Engineering a nanobody against a LytTr domain

A leucine in a loop of the target offers a binder both a greasy side chain and a backbone free to hydrogen bond. It lies beside a short strand and the C-terminal helical stretch of a LytTr DNA-binding domain-containing protein from Arcicella. Nothing here was measured: the structures and the effects on binding are all computed predictions.

Target sequence: MNTVNDLSISKLNLYVYKSKIQIDISNIIMLEAQVNYTIIYLKNGKKMMVSKTLKSFEELLLNYRFYRIHRAFLINSEHLQAYDSTLGQARLTNDYTVSTSRRKKEFFEKQMNRASLTSIKALIS

Starting nanobody: EVQLVESGGGLVQAGESLRLSCAASGSIGFILVMGWYRQPPGKQREGVAAITGKGTTAYAESVKGRFAISKANAKNTVYLQMNSLRPEDTAVYYCKVISVRGEYWGQGTQVTVSS

Predicted starting complex, target first:
Amino acid sequence: MNTVNDLSISKLNLYVYKSKIQIDISNIIMLEAQVNYTIIYLKNGKKMMVSKTLKSFEELLLNYRFYRIHRAFLINSEHLQAYDSTLGQARLTNDYTVSTSRRKKEFFEKQMNRASLTSIKALIS
Amino acid sequence: EVQLVESGGGLVQAGESLRLSCAASGSIGFILVMGWYRQPPGKQREGVAAITGKGTTAYAESVKGRFAISKANAKNTVYLQMNSLRPEDTAVYYCKVISVRGEYWGQGTQVTVSS
């Protein structure tokens, strides 16, 4: 990742009540499933409620490094600040804390470990 | 703002030791790998040693058994203990951090090993 490839800002386009709403993907900390909607947590502290399933957001964000770490939470890894593997807890921007579900914990940790090992091989090869 | 602050370089005699440190600060994000590169005079930058968050290490063949990498997770700090230094270890040593947000480089610290 670099800062300047970056003159092209990645945006998520949503149509709500016939209006187009654009969200800068880098501002999304995480998404939370509710019974009838999804809450989008933004870096500036604001929340958006959208009548779309968390699964549909996973599909919309497929090309970005979001991880479903709980049946109710999709997190943006760019906002991951710390992870406690003993507790299965992720700390995100704005001090949000999300626990991994038991089923998703191993998969998420495997993905993060794989990224680390790929990075170490590239560094020393 | 992200900062990598390197220290510990200097001039030493062959056979002596040095310890480099690099502290990462600012909004660097979750760190995947920390490590060291070096650029010998007139040569390309080469990887020296790296460590993951879980503590997996890797070393360039030329430094195995002489250099040891370690970290202090609470301080986002990586260390390079360089023992049995040789003139060919003379280089500018660069800290590198790879996080979920990207790749970051330190400013470099000079290590000079005289024979």

Numbering runs sequentially along each chain. The nanobody's Phe30, in CDR1, pairs backbones with that leucine, target Leu80, while its Val33, Tyr37, Ala50, Thr52 and Ala58 line the target helix from Ser116 to Ile124. Every swap is made in the parent, the best nanobody so far, which changes only when a variant surpasses it.

Leu32Phe replaces a CDR1 leucine that rests against target Ser116 and hydrogen bonds to it through the backbone. After the swap, predicted affinity is lower. The ring reaches target Met112 and Ala115, but the hydrogen bond disappears, suggesting that the extra bulk displaces the loop.

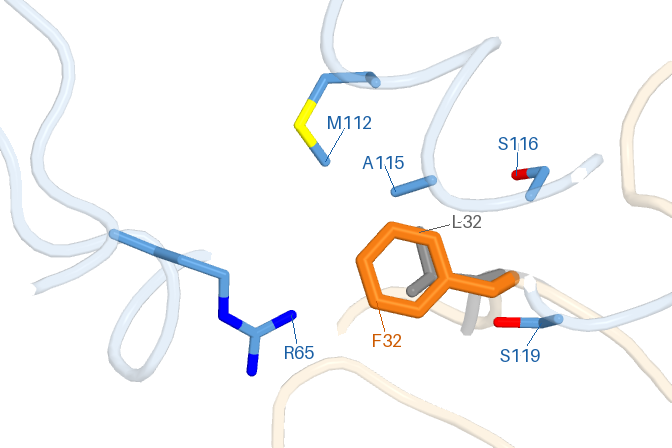
Leu32Phe, with the old side chain gray, the new one orange, and target residues including Met112, Ala115 and Ser116 blue. Dashes in these pictures mark polar contacts in a single prediction; the text counts only contacts that most of the models share.

Arg101Ala trims a CDR3 arginine that only grazes target Glu78. The mutant is expected to bind more avidly and becomes the parent. Alanine grazes the same residue, and nanobody Val100 loses a hydrogen bond to target Arg65, so the contacts do not explain the gain.

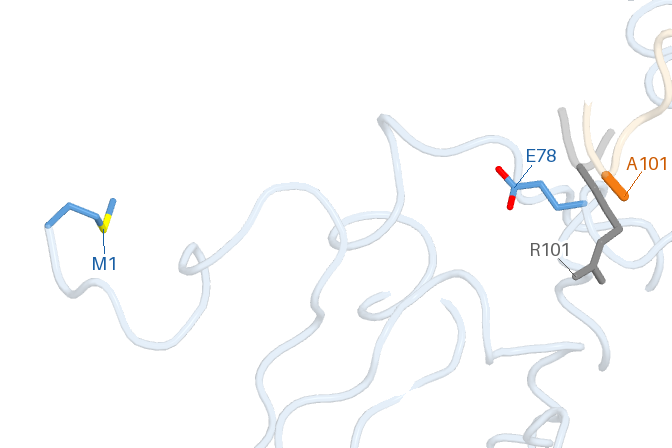
Arg101Ala with target Met1 and Glu78.

Gly29Leu/Ile51Ala/Ile98Thr alters all three CDRs. Gly29 brushes target Leu80 and Gln81, Ile51 brushes target Ile120, and Ile98 leans on target Ser119. The computed effect is strongly detrimental. No reliable complex emerges, and this variant cannot separate the three swaps.

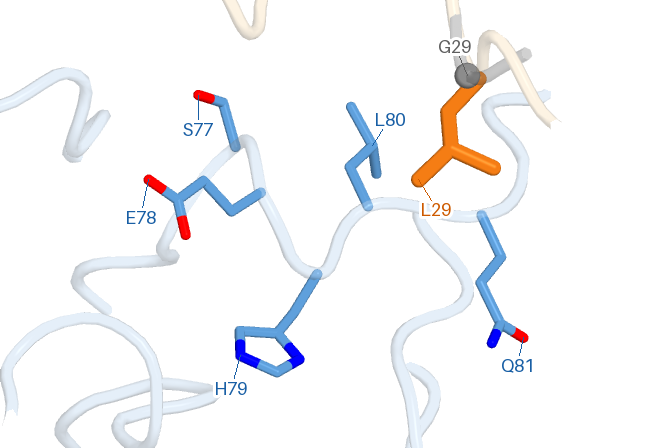
Gly29Leu with target residues Ser77 through Gln81.

Phe30Asn exchanges the ring lying against target Leu80, Ala82, Tyr83 and Met112 for a small amide. Predicted affinity is far lower, with no dependable placement of the nanobody. Asparagine probably cannot cover this hydrophobic patch.

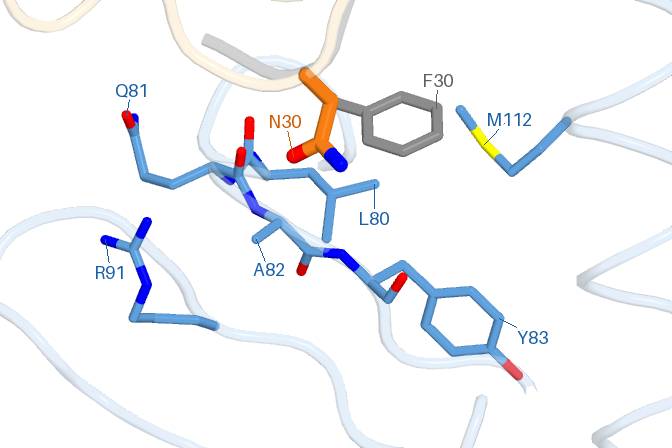
Phe30Asn with target Leu80, Ala82, Tyr83 and Met112.

In Val33Ala/Ala50Pro/Val100Ile, the original Val33 and Ala50 together cover target Ser119, Ile120, Leu123 and Ile124, while Val100 meets target Ser77 and Glu78. The mutant is expected to bind far less avidly and finds no convincing position. Proline may distort the strand beneath CDR2, although the other swaps could contribute.

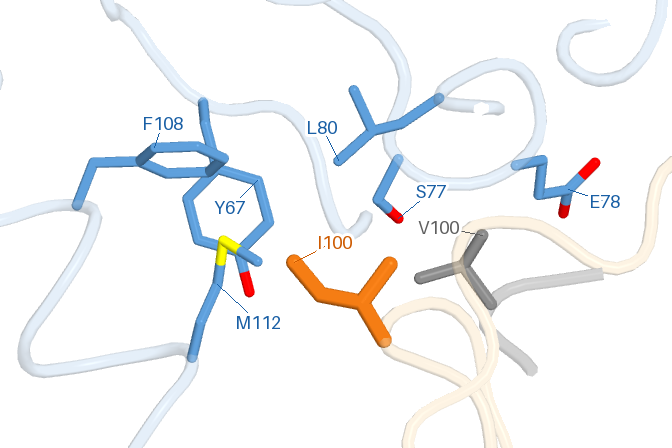
Val100Ile with target Ser77, Glu78, Leu80 and Met112.

Gly29Thr/Phe30Trp/Ile98Val/Val100Lys changes two CDR1 residues beside target Leu80 and two CDR3 residues touching target Ser119, Ser77 and Glu78. The modelled effect is severely unfavorable. With the complex uncertain, crowding by tryptophan is only one possible cause.

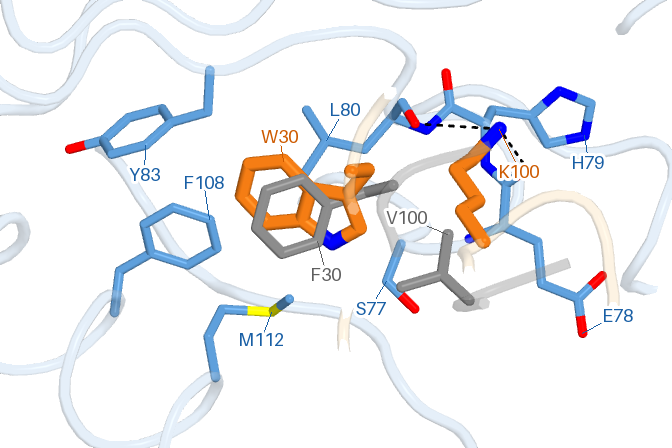
Phe30Trp and Val100Lys with target Ser77, Leu80, Tyr83 and Met112.

Leu32Tyr/Thr56Ile/Tyr59Leu/Val100Leu spans the site. Leu32 contacts target Ala115 and Ser116, Thr56 meets target Leu117, Tyr59 skims target Ile124, and Val100 adjoins target Ser77 and Glu78. Predicted affinity falls sharply, and no clear binding mode remains. Tyrosine may share phenylalanine's difficulty at position 32, but its effect is not isolated.

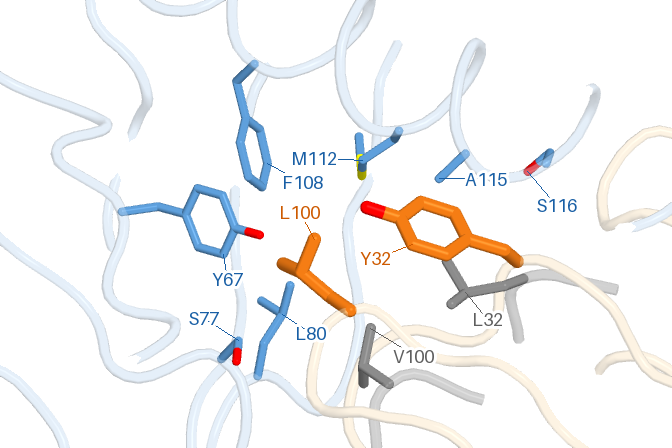
Val100Leu and Leu32Tyr with target Ser77, Met112, Ala115 and Ser116.

Leu32Asp/Gly35Ala/Ile51Val replaces the leucine against target Ala115 and two residues that lightly touch target Leu123 and Ile120, respectively. The mutant is expected to bind much less avidly and cannot be placed reliably. Burying a carboxylate against the helix could be costly, as could adding bulk at position 35.

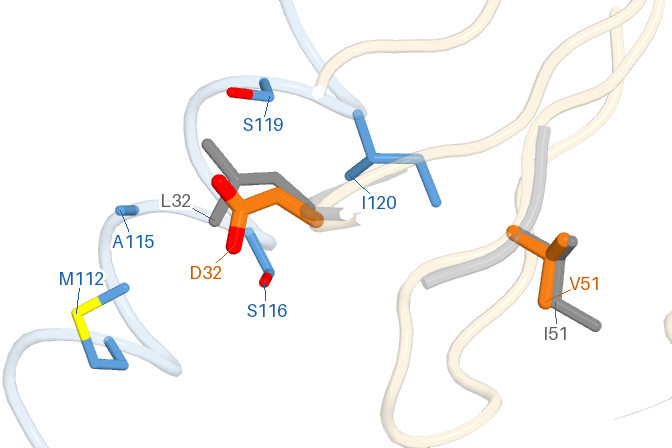
Leu32Asp and Ile51Val with target Ala115, Ser116 and Ile120.

Gly29Leu now appears alone, at the glycine bordering target Leu80 and Gln81. Its computed effect is strongly detrimental, leaving no trustworthy complex. This swap would therefore suffice to explain the earlier triple containing it. CDR1 may need glycine's small size or backbone freedom.

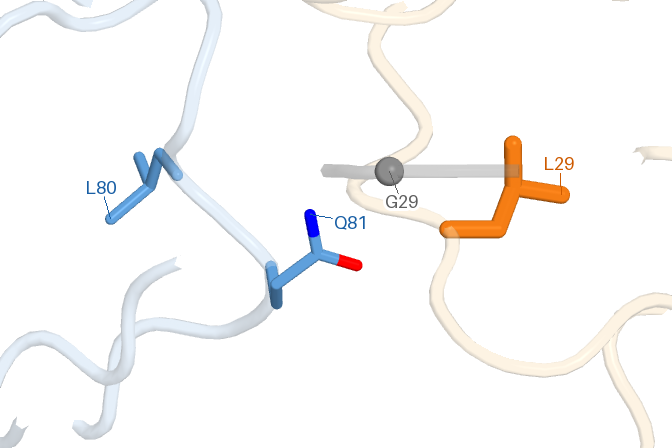
Gly29Leu with target Leu80 and Gln81.

Val33Trp enlarges a CDR1 residue nestled against target Ser119, Ile120 and Leu123. Afterward, predicted affinity is far lower and the binding geometry is unresolved. An indole is probably too large for the space that valine fills against the helix.

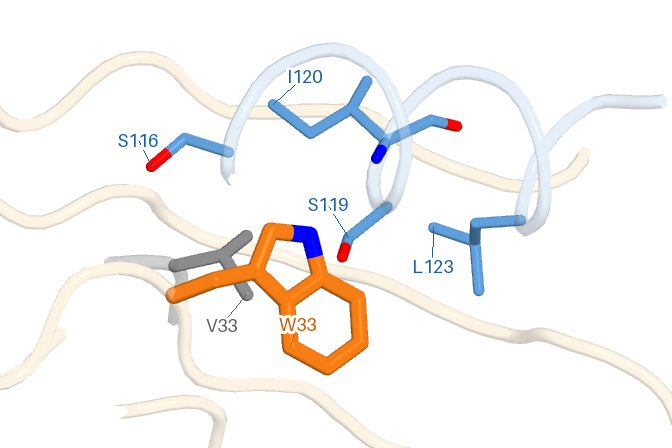
Val33Trp with target Ser116, Ser119, Ile120 and Leu123.

Leu32Phe/Lys54Gly/Ala58Glu/Ser99Thr revisits the leucine at target Ala115 and Ser116. Lys54 grazes target Asn113, Ala58 sits on target Ile120 and Ile124, and Ser99 has no steady partner. The mutant is expected to bind far less avidly, with no settled orientation. Leu32Phe was unfavorable alone, but may not account for the whole loss.

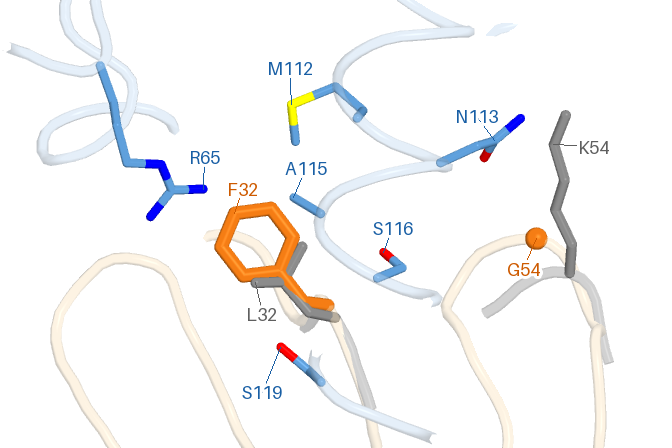
Leu32Phe and Lys54Gly with target Met112, Asn113, Ala115 and Ser116.

Phe30Tyr/Thr56Ile/Glu103Asp adds a hydroxyl to the ring at target Leu80, replaces the threonine on target Leu117, and shortens a CDR3 glutamate with no steady contact. The modelled effect is favorable, and all three swaps enter the parent. Tyr30 keeps the backbone pairing and its contacts with target Leu80, Ala82 and Tyr83, though not Met112. Ile56 and Asp103 touch the target only lightly, while Lys54 settles against target Asn113. No single swap can be credited.

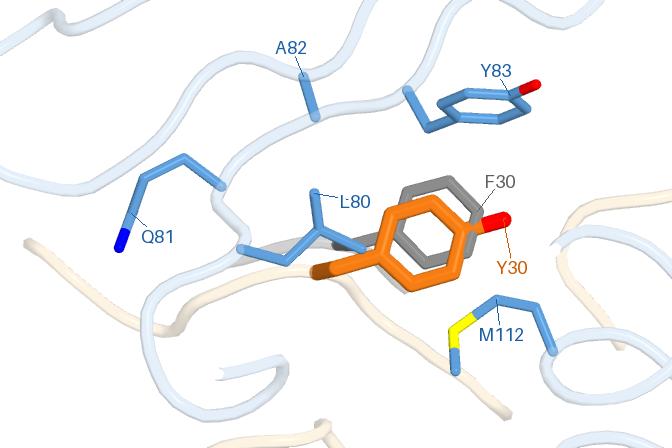
Phe30Tyr with target Leu80, Ala82, Tyr83 and Met112.

Tyr30Val/Val100Gly/Asp103Ser shrinks that ring and two CDR3 residues. In this parent, Val100 touches target Ser77 and Glu78 and makes a backbone hydrogen bond to target Arg65, while Asp103 skims target Thr3 and Asn5. Predicted affinity is much lower. Val30 retains the backbone pairing but misses target Tyr83, Gly100 scarcely reaches the target, and Ser103 has no steady partner. Backbone pairing seems insufficient without side-chain packing.

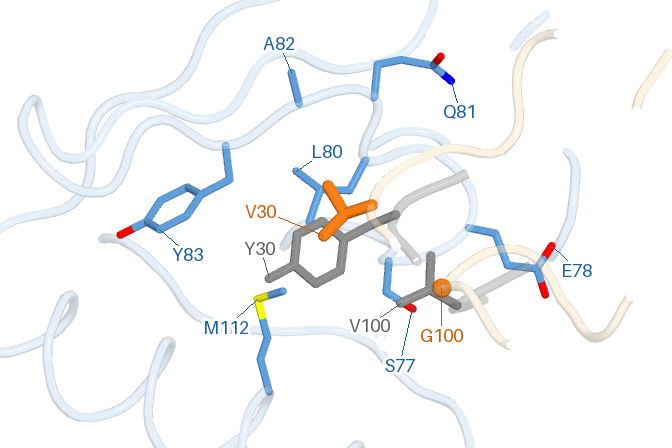
Tyr30Val and Val100Gly with target Ser77, Glu78, Leu80 and Tyr83.

Val100Lys puts a positive charge in place of the valine beside target Arg65, Ser77 and Glu78. The mutant is expected to bind less avidly. Lysine hydrogen bonds to target Ser77 and reaches Met112, but repulsion from the target's nearby Arg65 probably outweighs these gains.

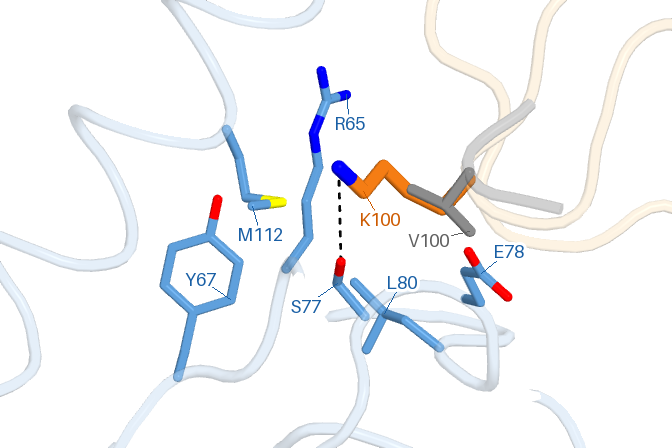
Val100Lys with target Arg65, Ser77 and Met112.

Gly29Asn/Tyr30Lys/Leu32Ile rewrites CDR1 where it bridges target Leu80, Tyr83 and Ser116. The computed effect is severely detrimental, and no credible complex forms. Loss of the glycine and the ring are both plausible causes, given the earlier single swaps.

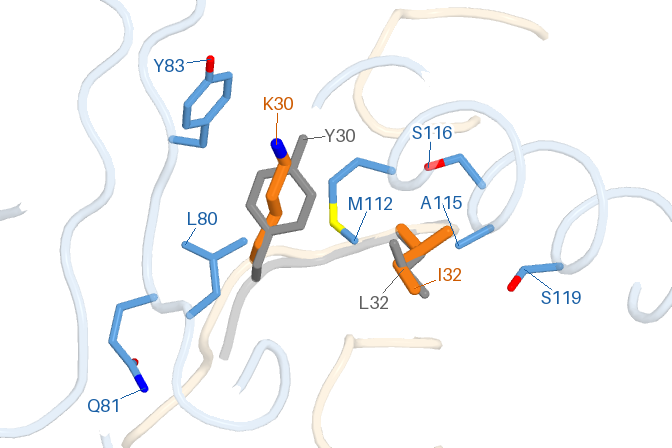
Tyr30Lys and Leu32Ile with target Leu80, Tyr83, Ala115 and Ser116.

Tyr30Ile/Leu32Ala/Gly35Leu/Ile56Asp changes the ring on target Tyr83, the leucine on target Ala115, and two residues skirting target Leu123 and Leu117. Predicted affinity drops steeply, leaving the nanobody's position uncertain. Reduced CDR1 packing may contribute, as may crowding at position 35.

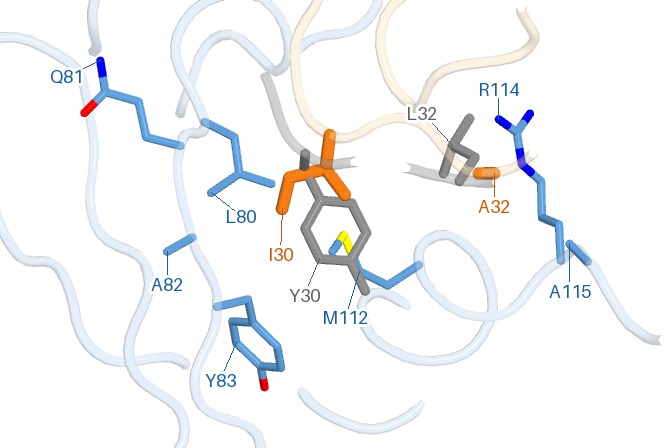
Tyr30Ile and Leu32Ala with target Leu80, Tyr83, Met112 and Ala115.

Ala50Ser adds a hydroxyl to the CDR2 methyl group enclosed by target Ile120, Leu123 and Ile124. The mutant is expected to bind far less avidly. Serine keeps the first two contacts and loses the third. The likely cost is a polar group confined in a tight, greasy space without a hydrogen-bond partner.

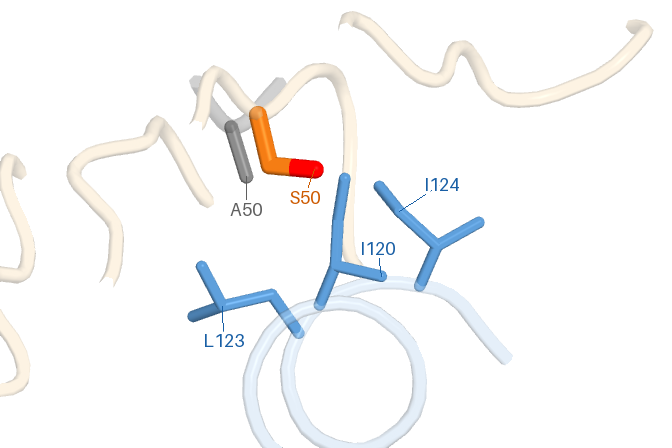
Ala50Ser with target Ile120, Leu123 and Ile124.

Ala50Gly/Ile56Leu/Ala58Asp/Val100Tyr changes that same alanine, the isoleucine skimming target Leu117, the alanine on target Ile120 and Ile124, and the valine at target Arg65, Ser77 and Glu78. The modelled effect is favorable, and all four swaps are kept. Tyr100 gives up the backbone hydrogen bond but spreads across target Arg65, Ser77, Leu80, Met112 and Ala115, and Tyr30 regains target Met112. Gly50 and Leu56 make only light contact, while Asp58 retains both target isoleucines. The new ring is a plausible source of the gain, although no variant isolates it.

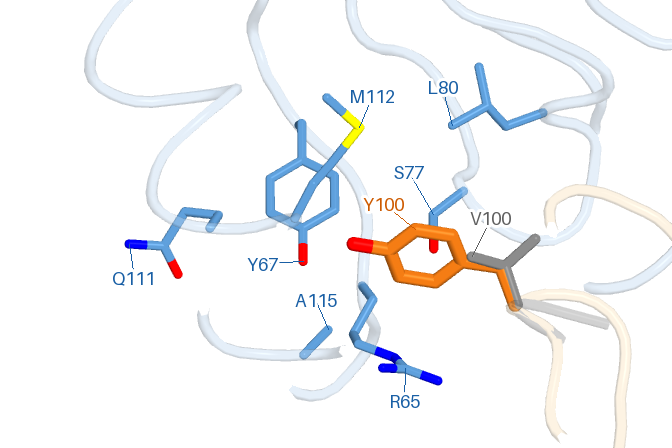
Val100Tyr with target Arg65, Ser77, Leu80, Met112 and Ala115.

The best design overall is thus Phe30Tyr/Ala50Gly/Thr56Leu/Ala58Asp/Val100Tyr/Arg101Ala/Glu103Asp. It is predicted to bind far better than the starting nanobody, and its interface is modelled with confidence.

Final nanobody: EVQLVESGGGLVQAGESLRLSCAASGSIGYILVMGWYRQPPGKQREGVAGITGKGLTDYAESVKGRFAISKANAKNTVYLQMNSLRPEDTAVYYCKVISYAGDYWGQGTQVTVSS

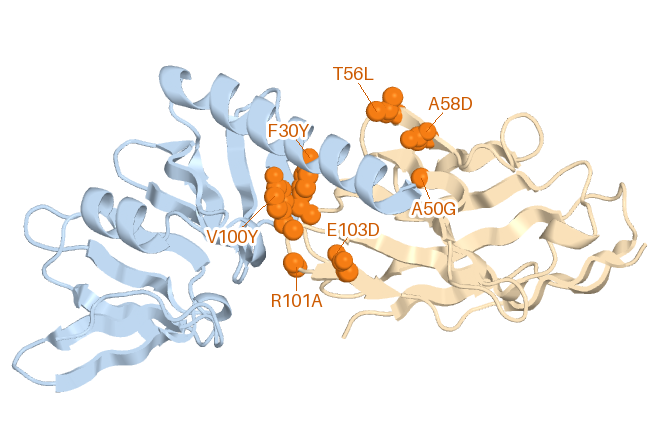
The final complex, with the target pale blue, the nanobody pale orange, and side chains that differ from the start as orange spheres.

The predictions favor a binder that covers both the patch around target Leu80 and the helix face bearing target Ile120, Leu123 and Ile124. At the patch, they favor phenylalanine or tyrosine at nanobody position 30, flanked by Gly29 and Leu32, with Ala101 in CDR3 and, on less direct evidence, Tyr100. Along the helix, they favor a compact Val33 and alanine or glycine at position 50. Nanobody Tyr37, Thr52 and Ile98 also carry this interface, though none was varied alone, and position 58 accommodates alanine or aspartate. The swaps to avoid are those that add bulk at 29, 32 or 33, remove the ring at 30, bury a hydroxyl at 50, or put a positive charge at 100 beside the target's Arg65.